A tryptophan, the largest side chain of its site, sits among helices rich in leucine and isoleucine on our target, an ArsR family transcriptional regulator from Desulfobotulus.

Target sequence: MEKLLAITKALSDANRLRVLMALTERPHLCACHLTEMLGVTGATVSRHMGLLRQAGLVDARKCGKWTHYTLCTGNLKTDTILSWMQVHMPENEVIRADREFIRNRVPEKMACEEGVCASF

The starting design is a three-helix minibinder of 68 residues: MDEEVRERIIAAIDRALDEIDPDASEEDREEVRDGVLDLAAALGLEDPDEQFDAVRDFVEALLELARQ

Predicted structure:
């Protein structure tokens, strides 16, 4: 029951669904990108990402002074939820704008790894 | 949300919860019901049939995960 409640709660917000859709476009996103994309505070992003992490859908890493987020792929839970979301989440104007924002701001090949972030 | 769709969603959730955790408290059941209804609204689907289809598939996904 506890895992069920965590997953359901994590998906019960439009901005959290937008975050998950954005993470399918790029393998990782910085907290700063999410703040700008959603138009909310850093504290609000932190709260949203905490709920997604509690559900086991995302992971967080410090990359220098910034927190970076990735999908927890390679497990049945995340794969099942992402497959469901891609079938049912509409490609509306918000999702299209999010995708354009991500493509303009986040390099396709950039990944948050300790060596990359520590090198400055 | 259409009341008929809402009733169909609640029925589907209750059937799934009976399989997943038949001993779940009414408080926990209501939390799942409210969460799934909020999820349906968060998807931004306007067609009632699309809303129900999304919830049905979500409930089936939860059942699949619970059987692991």
């Amino acid at each position: 029951m506890e895992k069920l409640l965590a997953i359901t709660k994590a998906l019960s917000d439009a901005n959290r669904l937008r975050v998950l859709m954005a993470l399918t476009e790029r393998p990782h996103l910085c907290a700063c990108h999410l703040t700008e994309m959603l138009g909310v505070t850093g504290a609000t992003v932190s709260r949203h990402m905490g709920l997604l992490r509690q559900a086991g859908l995302v992971d967080a890493r410090k990359c220098g002074k910034w927190t970076h987020y990735t999908l927890c792929t390679g497990n049945l839970k995340t794969d099942t939820i992402l497959s469901w979301m891609q079938v049912h989440m509409p490609e509306n104007e918000v999702i299209r704008a999010d995708r354009e924002f991500i493509r303009n701001r986040v390099p396709e090949k950039m990944a948050c790894e300790e060596g990359v972030c520590a090198s400055f | 949300m259409d009341e008929e769709v809402r009733e169909r969603i609640i029925a589907a959730i209750d059937r799934a919860l009976d399989e997943i955790d038949p001993d779940a408290s009414e408080e926990d059941r209501e939390e799942v019901r409210d969460g799934v209804l909020d999820l349906a609204a968060a998807l931004g689907l306007e067609d009632p049939d699309e809303q129900f289809d999304a919830v049905r598939d979500f409930v089936e996904a939860l059942l699949e995960l619970a059987r692991q």

That tryptophan is the target's Trp84, and the binder meets it with its second and third helices. Every structure here is predicted, and every binding outcome is inferred from those structures, with nothing measured. All mutations are in the binder. Each mutant is built on and compared with the reference, the best design so far.

## Mutant 1: L17A, L39H, E64L

The L17A, L39H, E64L mutant is predicted to bind less tightly than the reference. In helix 2, Leu39 rests against target Leu11 and Trp84. His39 keeps the tryptophan contact and hydrogen-bonds to that leucine's backbone, but a polar ring may suit this greasy spot poorly. In helix 1, Ala17 gives up target Met1, while Leu64 in helix 3 only grazes the target. No single mutation can be blamed.

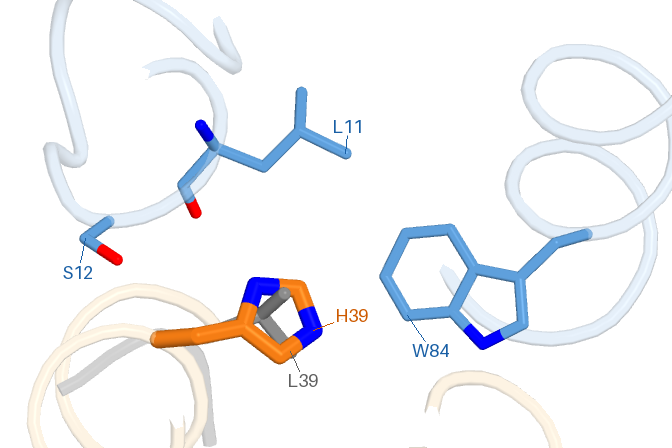
L39H beside target Leu11, Ser12 and Trp84, with the old side chain gray, the new one orange and target residues blue. The close-ups each come from a single predicted structure, whose polar contacts are dashed; the discussion ignores those that don't recur across predictions.

## Mutant 2: F58M

With F58M, predicted affinity decreases. Phe58, in helix 3, lies against target Ile7, Leu11 and Trp84. Methionine keeps the latter two and trades target Ile7 for Ile81. Both side chains are hydrophobic, so the patch probably prefers a broad, rigid ring to a flexible chain.

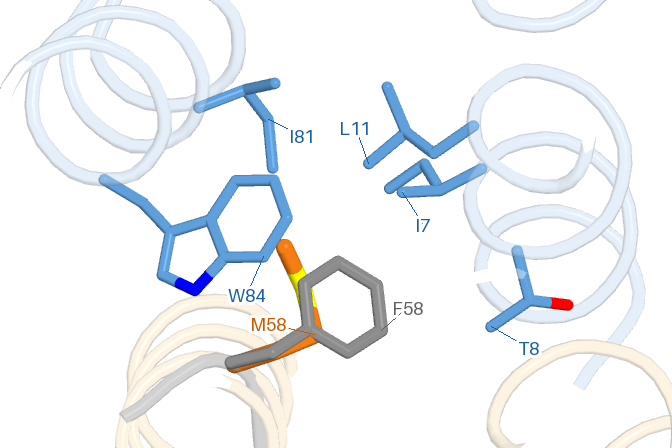
F58M among target Ile7, Leu11, Ile81 and Trp84.

## Mutant 3: V36T, L43A, L65W

The binder takes V36T, L43A and L65W, and modelled binding is greatly impaired. Shortening Leu43 in helix 2 removes its contacts with target Leu17 and Trp84, leaving only Met89. Trp65 in helix 3 gains target Ile7 and Ile81 but loses Leu76, and position 36 stays marginal. Lost packing at 43 and excess bulk at 65 are both plausible causes.

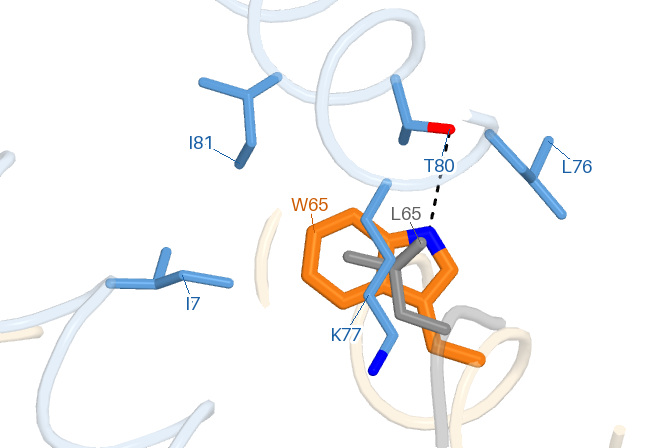
L65W with target Ile7, Leu76, Lys77, Thr80 and Ile81.

## Mutant 4: D57S

The D57S mutant is expected to bind about as tightly as the reference, and is not kept. Aspartate and serine both hydrogen-bond from helix 3 to target His88, which suggests that the negative charge is dispensable.

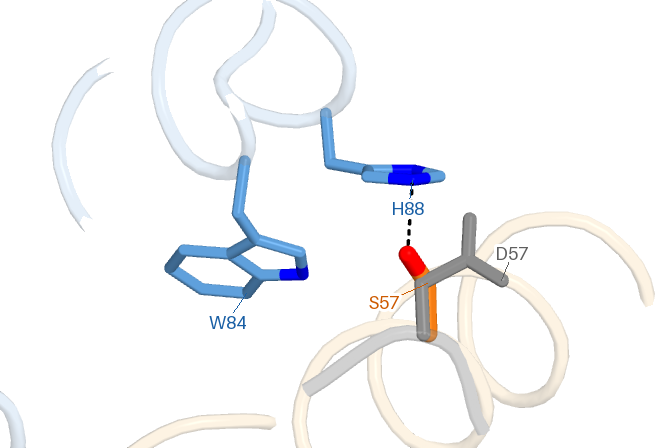
D57S near target Trp84 and His88.

## Mutant 5: L43F

With L43F, computed affinity falls. Phenylalanine retains leucine's contacts with target Leu17, Trp84 and Met89 and adds His88, while the binder's distant Leu65 loses target Thr80. The local contacts do not explain the decline, a reminder that touching more residues need not mean fitting better.

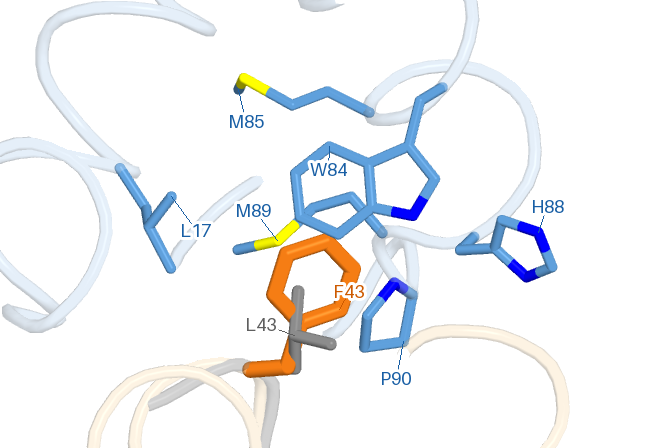
L43F among target Leu17, Trp84, His88 and Met89.

## Mutant 6: G35Q, L45Y, A54I

The binder receives G35Q, L45Y and A54I, and predicted binding weakens. Gln35 in helix 2 hydrogen-bonds to target Thr8 and the Lys9 backbone, Tyr45 in the loop bonds to the backbone of target His88, and Ile54 in helix 3 leans on target Trp84. Elsewhere, binder Leu17, Ala42 and Phe58 lose target Met1, Asp13 and Ile7, respectively. The larger side chains may together nudge the binder out of position.

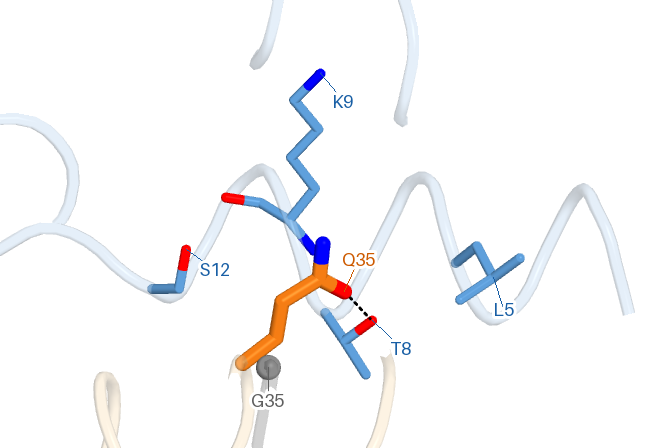
G35Q facing target Leu5, Thr8, Lys9 and Ser12.

## Mutant 7: E64L, L65I, Q68N

The complex with the E64L, L65I, Q68N mutant is predicted to be tighter than with the reference. All three lie near the binder's C-terminus. Glu64 hardly reaches the target, whereas Leu64 settles against target Leu76, which Asn68 also touches, as glutamine did. Ile65 leaves target Leu76, keeps Lys77 and Thr80, and gains Ile7 and Ile81.

Better hydrophobic packing is a likely explanation, but the credit belongs to the set, especially as E64L also appears in mutant 1. All three mutations pass into the new reference.

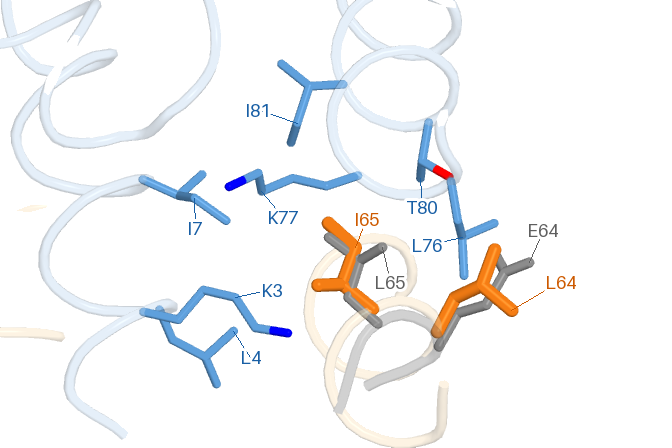
L65I and E64L with target Ile7, Leu76, Lys77, Thr80 and Ile81.

## Mutant 8: L39A

With L39A, affinity is expected to drop. Alanine still touches target Leu11 but cannot reach Trp84. Contacts gained elsewhere, including a backbone hydrogen bond from binder Gly35 to target Ser12, apparently fail to replace leucine's cover of the indole ring.

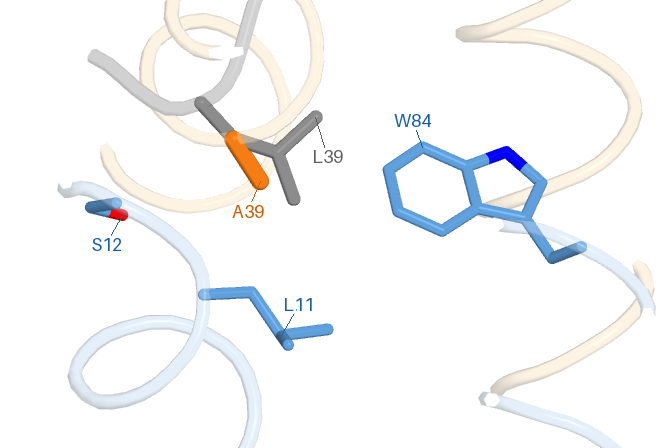
L39A beside target Leu11, Ser12 and Trp84.

## Mutant 9: A54Q, F58M, I65W

Helix 3 is changed by A54Q, F58M and I65W, and predicted binding suffers severely. In the reference, these positions span target Ile7, Leu11 and the helix bearing Trp84. The mutant cannot be placed reliably, so it offers no contacts to interpret, although F58M is already unfavorable alone.

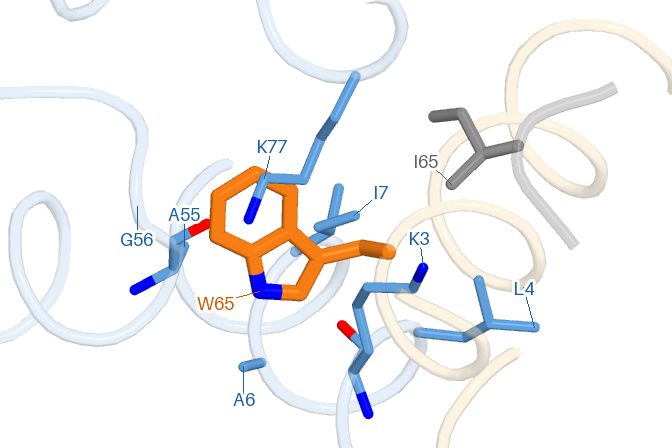
I65W, overlaid on the reference pose, near target Lys3, Leu4, Ile7 and Lys77.

## Mutant 10: L43Y, L45Q, A61L

The L43Y, L45Q, A61L mutant is modelled as binding far less tightly than the reference. Tyr43 exchanges target Trp84 for Pro90, and Gln45 lets go of that proline. Leu61 in helix 3 gains target Thr80, Ile81 and Trp84, but may crowd its neighbors, since binder Phe58 loses target Ile7 and binder Ile65 loses target Thr80. Replacing two leucines with more polar residues may also contribute.

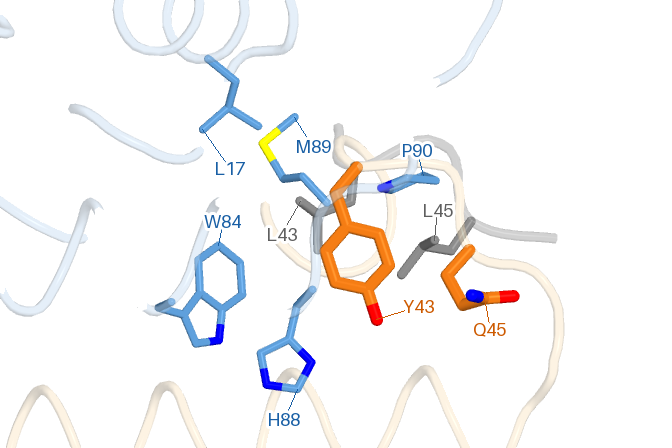
L43Y and L45Q around target Trp84, His88, Met89 and Pro90.

## Mutant 11: L45Q, A54T, F58P

With L45Q, A54T and F58P, computed affinity falls steeply, and no trustworthy arrangement of the complex emerges. Proline removes the ring that meets target Leu11 and Trp84 and, lacking a backbone amide hydrogen, probably disrupts helix 3. The other mutations may add to the damage.

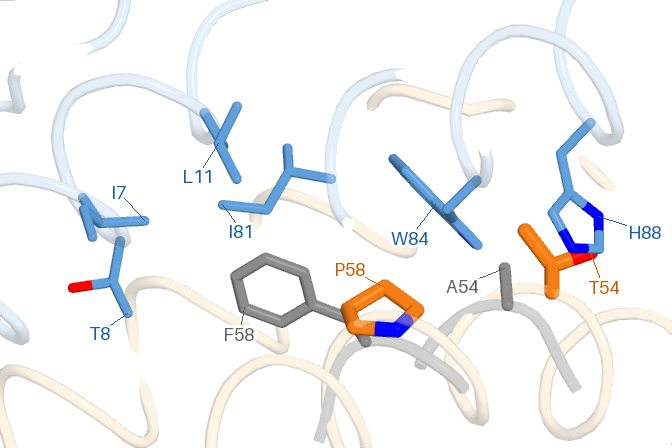
F58P and A54T with target Ile7, Leu11, Trp84 and His88.

## Mutant 12: L43K, L45Q, F58P

The binder takes L43K, L45Q and F58P, and a large loss of predicted binding follows. Its placement is again uncertain, so we can only reason from chemistry. Besides the helical proline, charged and polar groups replace the leucines that cover target Trp84, Met89 and Pro90.

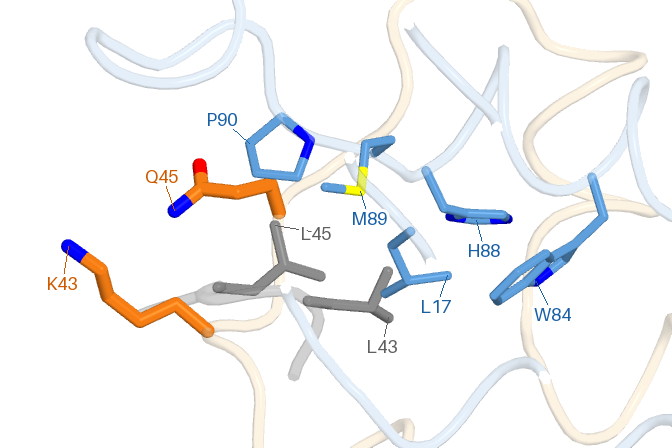
L43K and L45Q, overlaid on the reference pose, near target Trp84, Met89 and Pro90.

## Mutant 13: D53E

The D53E mutant is predicted to bind about as tightly as the reference, which stays in place. Either acid merely brushes target His88 from helix 3, so an extra methylene probably has little to act on.

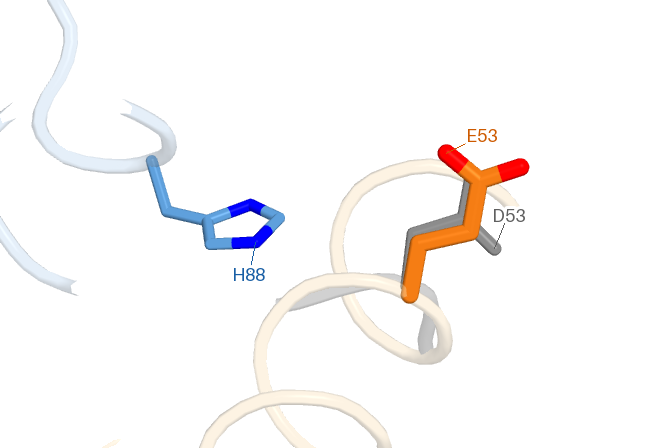
D53E near target His88.

## Mutant 14: G35H

With G35H, predicted affinity increases. Gly35 scarcely meets the target's first helix. Histidine bridges the gap, lying against target Thr8 and Lys9 and hydrogen-bonding to the threonine and the lysine's backbone. These gains seem to outweigh lost contacts with target Met1 and Ile7, and G35H joins the reference.

Glutamine makes similar bonds in mutant 6. Its companion mutations may mask a benefit there, or histidine may simply fit better.

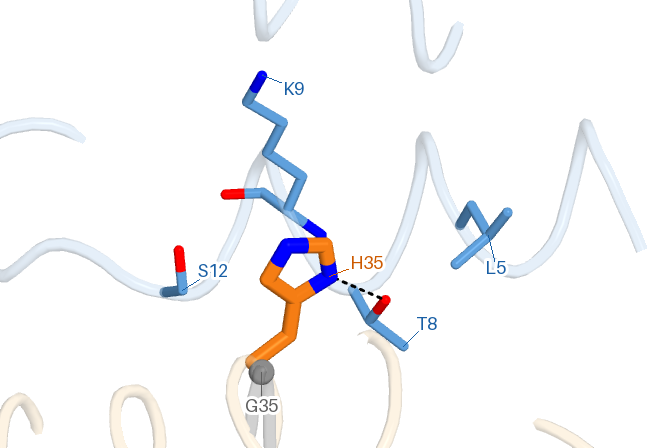
G35H facing target Leu5, Thr8, Lys9 and Ser12.

## Mutant 15: D28S, H35D, L45H

The binder is changed by D28S, H35D and L45H, with essentially no net effect on modelled binding. Asp35 preserves histidine's hydrogen bonds and adds a salt bridge to target Lys9. His45 stays on target Pro90 and bonds to the backbone of target His88, while Ser28 in helix 2 loses target Leu5. Gains and losses may cancel, and the reference is unchanged.

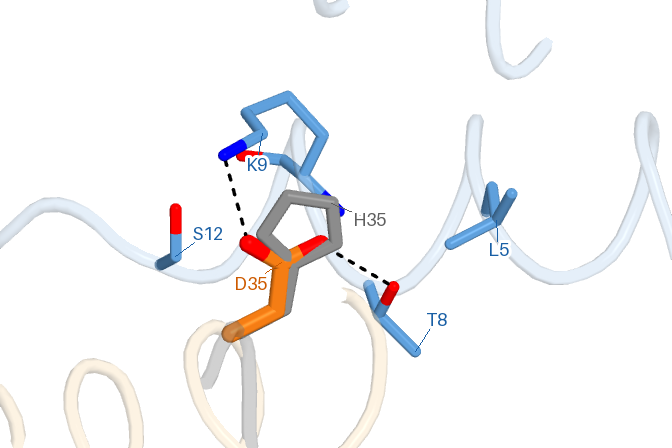
H35D beside target Leu5, Thr8, Lys9 and Ser12.

## Mutant 16: V32L, D57E, F58D

The V32L, D57E, F58D mutant is expected to bind much less tightly than the reference. Leu32 in helix 2 adds target Thr8, but Glu57 loses the hydrogen bond to target His88. Asp58 bonds to that histidine instead, abandoning target Thr8 and Leu11, and binder Ala54 loses its backbone bond to target Trp84. Putting a charge into the hydrophobic center is probably costly, though this mutant does not isolate it.

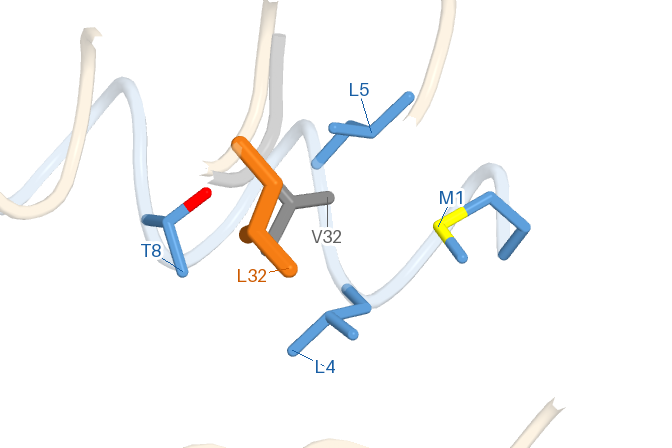
V32L with target Met1, Leu4, Leu5 and Thr8.

## What the target asks of a binder

The best design overall is mutant 14, carrying G35H, E64L, L65I and Q68N. Its interface is modelled with confidence, and its predicted binding is far better than that of the starting design.

Final sequence: MDEEVRERIIAAIDRALDEIDPDASEEDREEVRDHVLDLAAALGLEDPDEQFDAVRDFVEALLLIARN

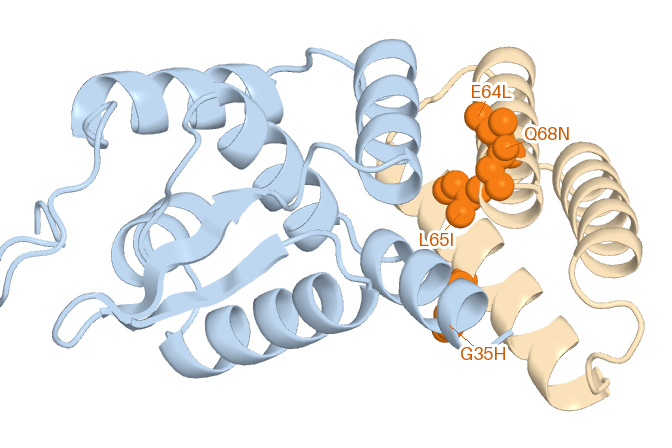
The final complex, with the target pale blue, the binder pale orange and side chains that differ from the start as orange spheres.

The predictions favor a hydrophobic center around target Trp84 and Leu11, supplied by binder Leu39, Leu43 and Phe58. Shape matters, since alanine at 39, phenylalanine at 43 and methionine at 58 each weaken predicted binding on their own.

Around that center, they favor a hydrogen-bonding side chain such as histidine at binder position 35, facing target Thr8 and Lys9. They also favor aliphatic residues at 64 and 65, introduced together with Asn68, against the target stretch from Leu76 to Ile81. The edge near target His88 is more tolerant, accepting serine at binder position 57 or glutamate at 53.

Judging from the combined mutants, the predictions argue against proline or aspartate at 58, small or polar residues at 43, glutamine at 45 and tryptophan at 65.